The target is GrlR, a negative regulator from Enterobacterales. The site considered here is a set of strands bearing both hydrophobic and polar side chains, together with an adjoining loop.

Target sequence: MKDGIYKLIFNTNVNRNGMLNGILTVRDGRINGGDYVCYYKGKVSGSTAEVKSVPHNKHDTNAFNGHSPVDLELRIEEHGAAYLFKGNVVGDRSNEIHGELHFLSDLA

Starting nanobody sequence: QVQLQESGGGLVQAGGSLRLSCAASGSVSSLYTLTWYRQAPGKQREWVATMFTDGLIGYASSVEGRFTLSRDNAKNTVYLQMNSLKPEDTAVYYCNLYQDDENYWGQGTQVTVSS

Folding the sequences together gives this model.
């Protein structure tokens, strides 16, 4: 993936309230970011990524309707100026996530 | 505000085809994401396919190669062409439109695939 700041738009198969959004950065294959409820950290390697999502807001549930950190295994596909991803919670293929990443800016 | 109406569902034999439509009306932006989901009885809602803001398309692995999204910009309508249908494709299909950090939902259309 190109280094930069990305708009994240995503959902899960268990969240019934529609698409969610967040922000993340990519630097040398390292992912860092967050949304209103969770922060993220992870790695991109080729067409795959491993991401940990960790709650920082105790008053809300994460996109999987829980309060605990989740480990995600993702596949990523480049399409023009954007990336699509899909995947699942590690160890629980029934909890699925999908979304898009849109380049916003170069890193500082 | 945006209103969505799904149509095109019905009963079809396995191996057959259907085309679903999601027609959007109201204050529809030129920058929206449109997603099809489906939910079978007793199961969790499942992502099917998304058309992203720039026309980029993603499919769930269970439908890739069989389902195709397309858009008619003049009608603010997104189509889901479903080919080679299987009984496991039986579900209520919902469209979701996301624009300006807001989500809009349709009421759903039933697809039933008989063996």
């Amino acid at each position: 993936m190109k280094d930069g700041i990305y708009k994240l738009i995503f959902n899960t198969n268990v969240n019934r309230n529609g698409m969610l959004n967040g922000i993340l950065t990519v630097r040398d294959g390292r992912i860092n970011g967050g949304d209103y409820v969770c922060y993220y950290k992870g790695k991109v390697s080729g067409s795959t990524a491993e991401v940990k999502s960790v709650p920082h807001n105790k008053h809300d549930t994460n996109a999987f309707n829980g309060h605990s950190p989740v480990d995600l295994e993702l596949r990523i596909e480049e399409h023009g100026a954007a990336y699509l991803f899909k995947g699942n919670v590690v160890g629980d293929r029934s909890n699925e996530i999908h979304g898009e990443l849109h380049f916003l800016s170069d890193l500082a | 505000q945006v209103q969505l109406q799904e149509s095109g569902g019905g009963l079809v034999q396995a191996g057959g085809s259907l085309r679903l439509s999601c027609a959007a009306s109201g204050s529809v932006s030129s920058l929206y994401t449109l997603t099809w989901y489906r939910q079978a009885p007793g199961k969790q809602r499942e992502w099917v396919a998304t058309m992203f803001t720039d026309g980029l398309i993603g499919y769930a692995s269970s439908v890739e190669g069989r389902f195709t999204l397309s858009r008619d910009n003049a009608k603010n309508t997104v189509y889901l062409q479903m080919n080679s249908l299987k009984p496991e494709d039986t579900a209520v299909y919902y469209c979701n439109l996301y624009q300006d950090d807001e989500n809009y939902w349709g009421q759903g259309t039933q697809v039933t695939v008989s063996s």

All structures and outcomes are computed, with effects on binding inferred from modelled complexes rather than measured. Every change is made in the nanobody, and numbering runs sequentially along each chain, following no antibody scheme. The starting design serves as the first lead.

## Design 1: positions 52 and 101

Changing phenylalanine 52 to methionine and aspartate 101 to proline leaves the ranking about level with the start. In CDR2, Met52 keeps the packing that Phe52 has with target Leu84 and Glu100, but loses Gly99. In CDR3, proline cannot maintain the salt bridge to target Lys7. The binder's neighbouring Asp100 takes over that bridge, which may cushion the loss. Neither change is kept.

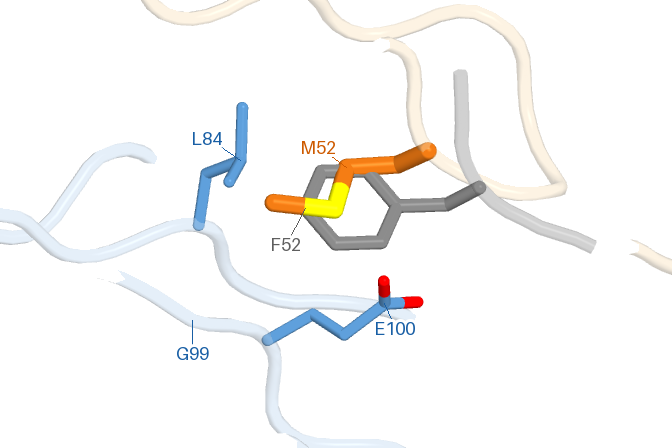
Phenylalanine 52 to methionine near target Leu84, Gly99 and Glu100, with the old side chain gray, the new one orange and target residues blue. These views use one predicted model apiece and draw its polar contacts as dashes; the text counts only contacts that most of the models share.

## Design 2: positions 35 and 52

With threonine 35 to valine and phenylalanine 52 to leucine, the design scores above the start. Val35, in CDR1, trades a hydroxyl for a methyl group and grazes target His98 as well as Met19. Leu52 makes only light contact with target Ala82, Leu84, Glu100 and His102, where the ring packed more closely, while binder Thr33 gains packing against Glu100. These modest contacts do not show which change helps. Both pass into the current lead.

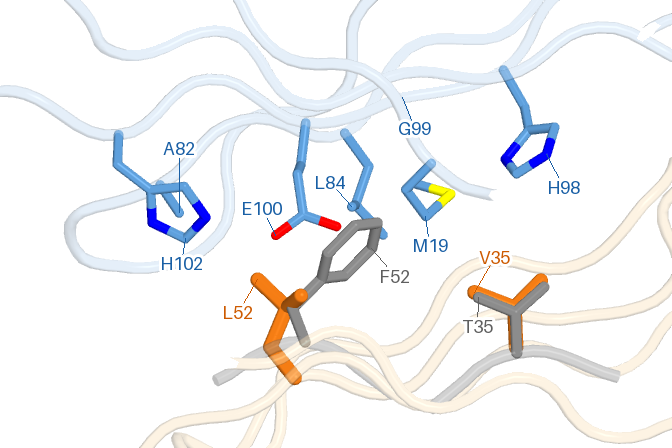
Phenylalanine 52 to leucine and threonine 35 to valine, with target Met19, Leu84, His98 and Glu100.

## Design 3: positions 35, 56 and 103

Valine 35 to threonine, leucine 56 to glycine and asparagine 103 to tyrosine together bring a large predicted loss. No reliable complex emerges. In the lead, Val35 brushes target Met19 and His98, and Leu56 rests against target His79, Ala82 and Leu84. Binder Asn103 lies along target Gly18 and Met19, hydrogen bonding to the latter's backbone. Tyrosine may fit poorly so close to this loop, but the three effects cannot be separated, and the lead stands.

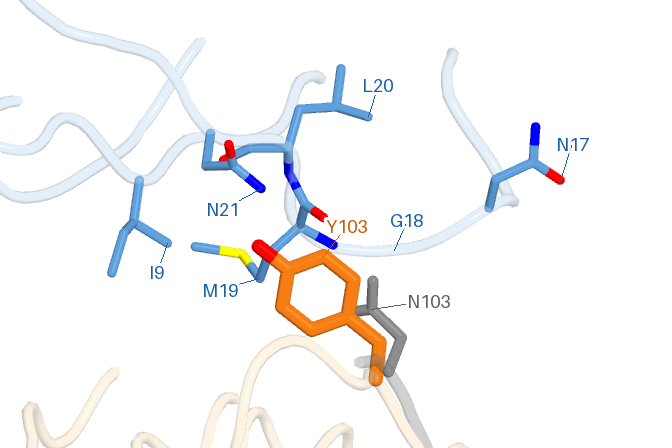
Asparagine 103 to tyrosine, laid onto the earlier pose beside target Gly18 and Met19.

## Design 4: position 98

Tyrosine 98 to lysine ranks far lower than the current lead, and its placement on the target is uncertain. The CDR3 tyrosine covers target Ile9 and Met19 with its ring and hydrogen bonds to Asn21. Lysine offers a flexible, charged chain in place of that flat surface, probably a poor match for these hydrophobic residues. Tyr98 stays.

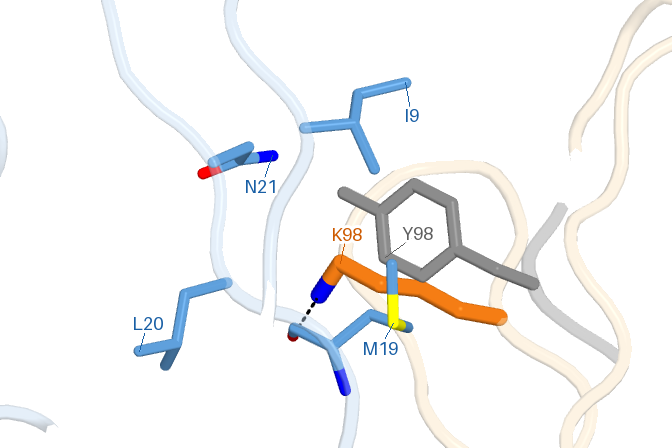
Tyrosine 98 to lysine, with target Ile9, Met19 and Asn21.

## Design 5: positions 56 and 96

A large predicted loss follows from leucine 56 to glutamine and asparagine 96 to arginine. There is no dependable pose to inspect. Glutamine would put a polar amide where Leu56 meets target His79, Ala82 and Leu84. Arginine would add bulk and charge in CDR3, where Asn96 only skims target Met19. Either could contribute, and both are dropped.

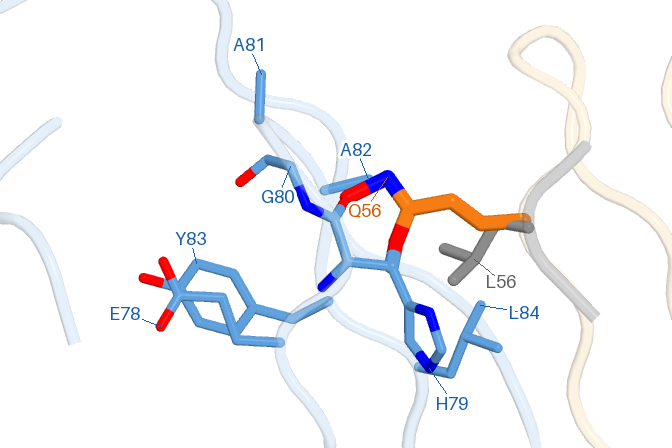
Leucine 56 to glutamine, with target His79, Ala82 and Leu84.

## Design 6: position 58

Glycine 58 to phenylalanine scores far above the current lead. Glycine, with no side chain, makes only faint contact with target Leu84, whereas the new CDR2 ring packs against target Lys86 and His98. A lysine's hydrocarbon stem and a histidine's ring are both plausible partners for an aromatic group.

The pose also shifts. Binder Thr33 and Val35 settle onto target Met19, and framework Tyr37 onto Arg16. In exchange, Thr33 loses its hydrogen bond and packing with target Glu100, and Tyr37 its hydrogen bond to His98. The predicted gain may therefore reflect both the new ring and the reseated interface. This design becomes the current lead.

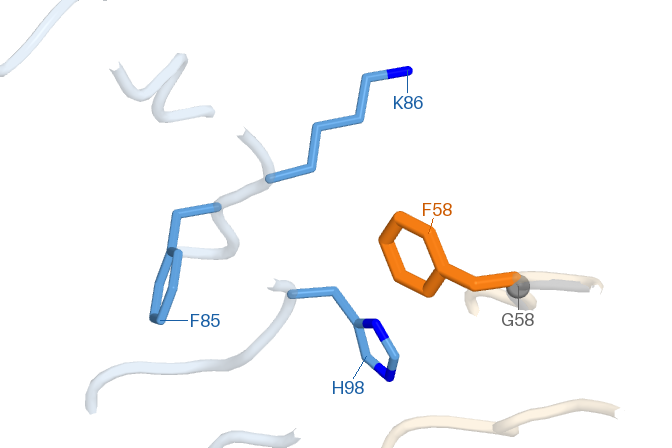
Glycine 58 to phenylalanine near target Lys86 and His98, with the old binder laid onto the new pose.

## Design 7: positions 52, 58 and 103

The combination of leucine 52 to phenylalanine, phenylalanine 58 to tryptophan and asparagine 103 to leucine ranks much lower. Both larger rings extend their reach, Phe52 to target Leu84 and His98, and Trp58 to target Phe85, while binder Thr33 regains its bond to Glu100. However, Leu103 lacks the hydrogen bond to the backbone of target Met19, and binder Asp54 leaves Leu84. Crowding or the missing bond could be responsible, so broader contact is no guarantee of a better design. The lead is unchanged.

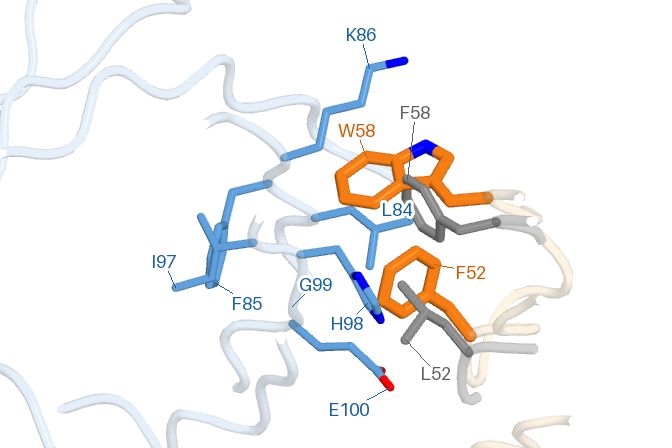
Leucine 52 to phenylalanine and phenylalanine 58 to tryptophan, with target Leu84, Phe85, Lys86 and His98.

## Design 8: positions 35, 58 and 101

Valine 35 to histidine, phenylalanine 58 to lysine and aspartate 101 to serine score far below the current lead. The nanobody adopts a different pose: His35 meets target His79 instead of Met19, and Lys58 meets Ala81 instead of Lys86 and His98. Ser101 now lies against those last two residues, with no salt bridge to target Lys7. Repulsion between binder Lys58 and target Lys86 might disfavor the old arrangement, although all three changes disturb it. None is retained.

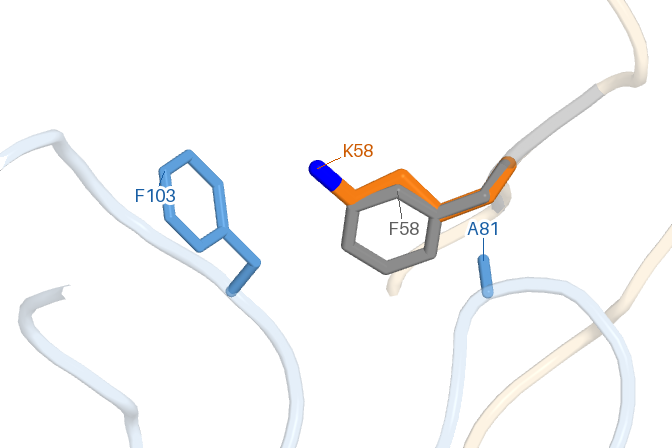
Phenylalanine 58 to lysine near target Ala81 and Phe103, with the old binder laid onto the new pose.

## Design 9: positions 33, 58 and 98

Threonine 33 to isoleucine, phenylalanine 58 to glutamate and tyrosine 98 to phenylalanine give a predicted loss. Ile33 adds target Glu100 to its packing with Met19, and Glu58 forms a salt bridge with target Lys86 while still touching His98. Phe98 covers target Ile9 and Met19 but has no hydroxyl for Asn21. Binder Leu52 and Asp54 also lose contact with target Gly99 and Leu84, respectively. The new charge pair apparently does not make up for what is removed, and the lead holds.

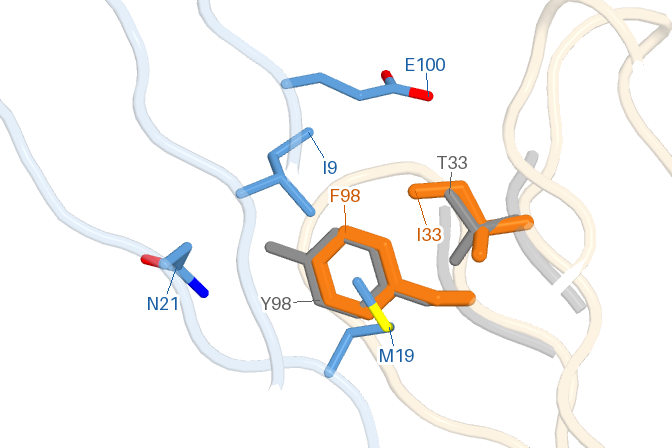
Tyrosine 98 to phenylalanine and threonine 33 to isoleucine, with target Ile9, Met19, Asn21 and Glu100.

## Design 10: position 35

On its own, valine 35 to threonine ranks lower than the current lead. The two side chains have nearly the same shape, yet valine packs against target Met19 and threonine scarcely reaches it. A methyl group probably suits the nonpolar methionine better than a hydroxyl does. This suggests that valine contributed to the gain in design 2, though the pose has since moved. Val35 remains.

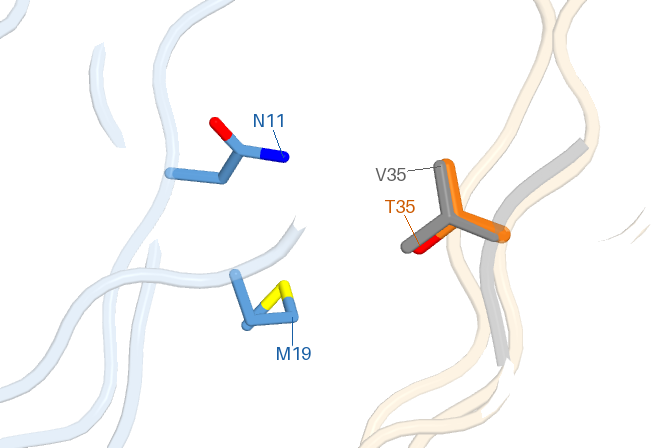
Valine 35 to threonine, with target Asn11 and Met19.

## Design 11: positions 54, 96 and 98

Aspartate 54 to isoleucine, asparagine 96 to phenylalanine and tyrosine 98 to isoleucine fall far below the lead in rank. The complex cannot be modelled with confidence. The changes remove the groups through which binder Asp54 hydrogen bonds to target His79 and binder Tyr98 to target Asn21. They also place a bulky ring near target Gly18 and Met19. Added hydrophobicity does not appear to replace these specific fits, and all three changes are discarded.

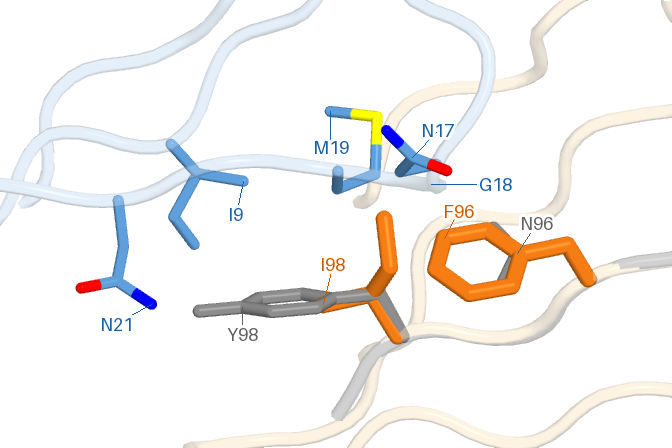
Tyrosine 98 to isoleucine and asparagine 96 to phenylalanine, laid onto the earlier pose near target Ile9, Gly18, Met19 and Asn21.

## Design 12: position 96

Asparagine 96 to arginine, now alone, produces a large predicted loss. Whereas asparagine just brushes target Gly18 and Met19, arginine packs against Asn17 and Gly18 and hydrogen bonds to the Asn17 backbone. Binder Thr50 also gains contact with target Met19. But framework Tyr37 loses its hydrogen bond to target Asn11, and framework Trp105 its packing on Gly18. The long side chain seems to disrupt its neighbours' fit, which may also help explain design 5. Asn96 is kept.

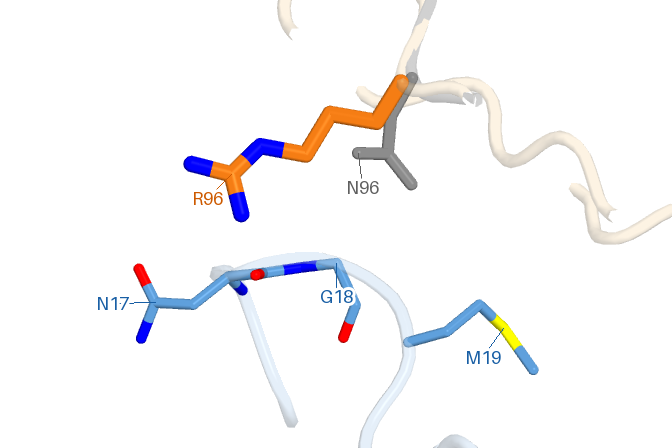
Asparagine 96 to arginine, with target Asn17, Gly18 and Met19.

## Design 13: positions 53, 54 and 56

Threonine 53 to isoleucine, aspartate 54 to serine and leucine 56 to glycine score above the current lead. Ile53 keeps the backbone hydrogen bond to target Glu100, giving up threonine's other contacts there for packing against His102. Ser54 exchanges aspartate's contacts with target His79 and Leu84 for backbone hydrogen bonds to His79 and Glu100, plus a side-chain bond to Glu100. Removing a negative charge near that glutamate plausibly helps.

Gly56 gives up close packing on target Leu84, so leucine is dispensable in this setting, and binder Thr50 gains packing on Met19. No single change can take the credit. All three enter the current lead.

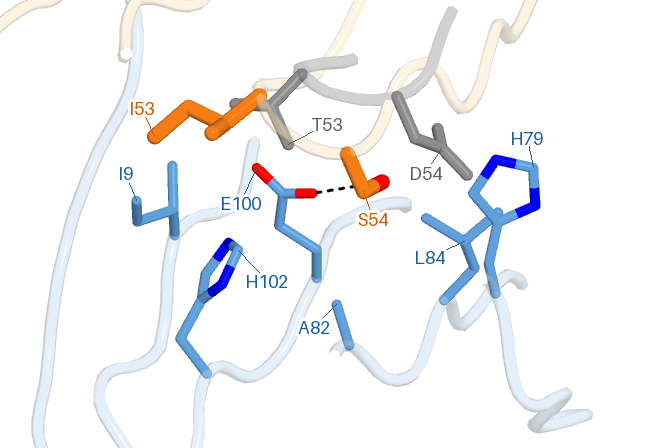
Aspartate 54 to serine and threonine 53 to isoleucine, with target His79, Leu84, Glu100 and His102.

## Design 14: position 55

Glycine 55 to aspartate makes no appreciable difference to the ranking. Both residues lie at the fringe of target His79, and the added carboxylate finds no firm partner. This CDR2 position seems peripheral to the interface. The lead keeps Gly55.

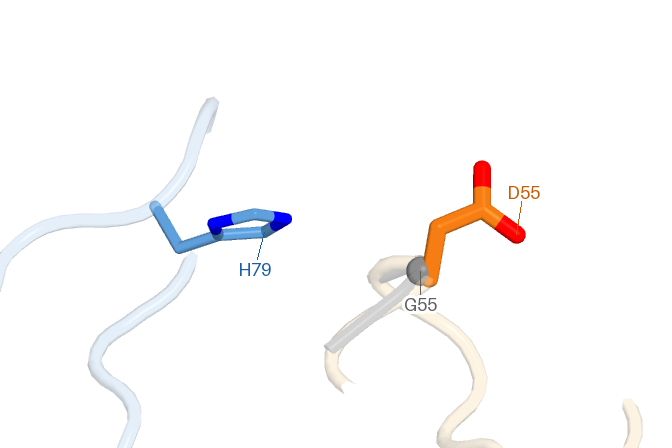
Glycine 55 to aspartate beside target His79.

## Design 15: position 33

With threonine 33 to asparagine, the design scores about even with the current lead. The CDR1 threonine touches target Ile9, Met19 and Glu100 only lightly. Asparagine hydrogen bonds to Glu100, but binder Ile53 loses its packing against target His102. The two effects may cancel, and the change is not adopted.

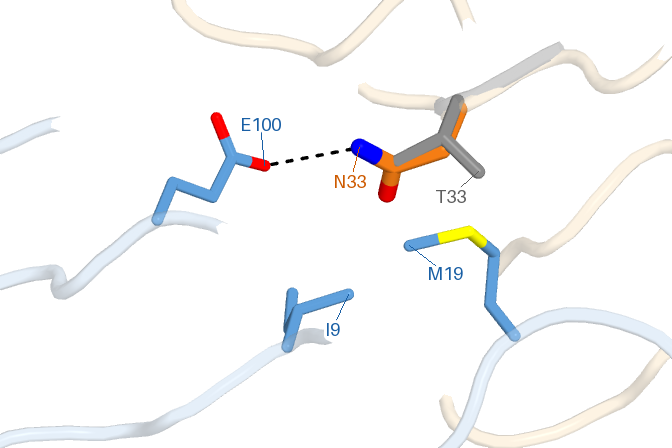
Threonine 33 to asparagine, with target Ile9, Met19 and Glu100.

## Design 16: positions 52, 53 and 54

Leucine 52 to phenylalanine, isoleucine 53 to serine and serine 54 to asparagine rank lower. Phe52 spreads onto target Ile9, Met19, Leu84 and His98, and binder Phe58 gains Leu84. Asn54 engages target His79 more closely and retains a side-chain bond to Glu100. However, positions 53 and 54 both lose their backbone hydrogen bonds to Glu100, Ser53 hardly touches target His102, and binder Tyr37 leaves target Gly18. As in design 7, wider aromatic contact accompanies lost hydrogen bonds, without revealing which change is responsible. The lead stands.

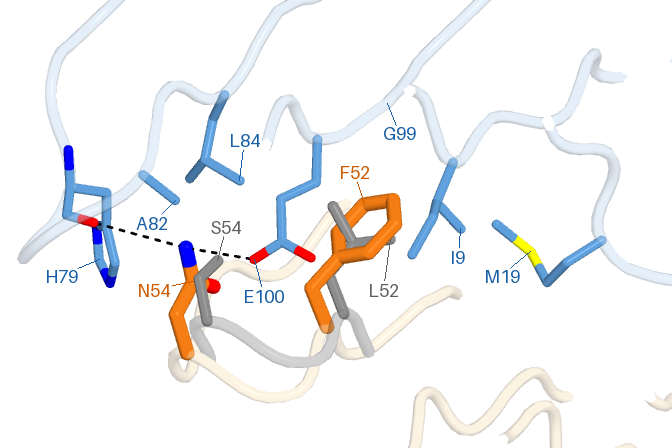
Leucine 52 to phenylalanine and serine 54 to asparagine, with target Met19, His79, Leu84 and Glu100.

## The final design

Design 13 is the best overall and ranks far higher than the start, with a confidently predicted interface. It carries Val35, Leu52, Ile53, Ser54, Gly56 and Phe58.

Final nanobody sequence: QVQLQESGGGLVQAGGSLRLSCAASGSVSSLYTLVWYRQAPGKQREWVATMLISGGIFYASSVEGRFTLSRDNAKNTVYLQMNSLKPEDTAVYYCNLYQDDENYWGQGTQVTVSS

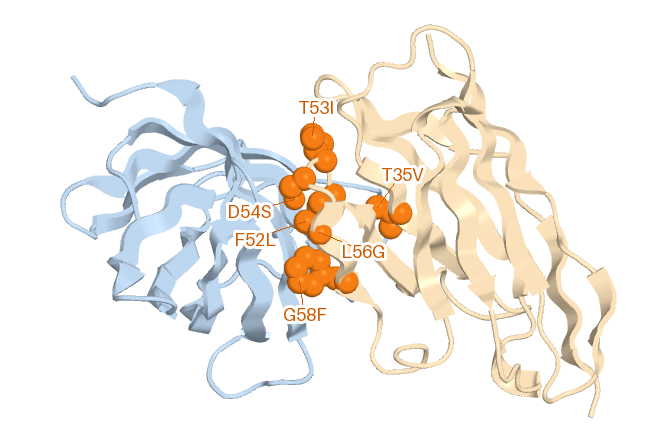
The whole final complex, with the target pale blue, the binder pale orange and side chains that differ from the start as orange spheres.

## What this target wants from a binder

Single changes give the clearest guidance. The predictions favor phenylalanine at binder position 58 against target Lys86 and His98, and nonpolar valine at 35 against Met19. At 98 they favor tyrosine, which covers target Ile9 and Met19 and hydrogen bonds to Asn21. Position 96 fares better with compact asparagine than with arginine.

Combined changes support a CDR2 with Leu52 against target Gly99 and Glu100, Ile53 against His102, and a small, neutral Ser54, with backbone hydrogen bonds from 53 and 54 to Glu100. The favored model also retains binder Asp101 paired with target Lys7 and binder Asn103 bonded to the Met19 backbone. Framework Tyr37, Gln44, Arg45, Trp47 and Trp105 all meet the target's loop between Asn13 and Gly18. Positions 33 and 55 show some tolerance for polar replacements.

The predictions argue against lysine at 98, arginine at 96 and threonine at 35. Less certainly, they disfavor charge at 58 and extra bulk that adds contacts at the expense of existing hydrogen bonds.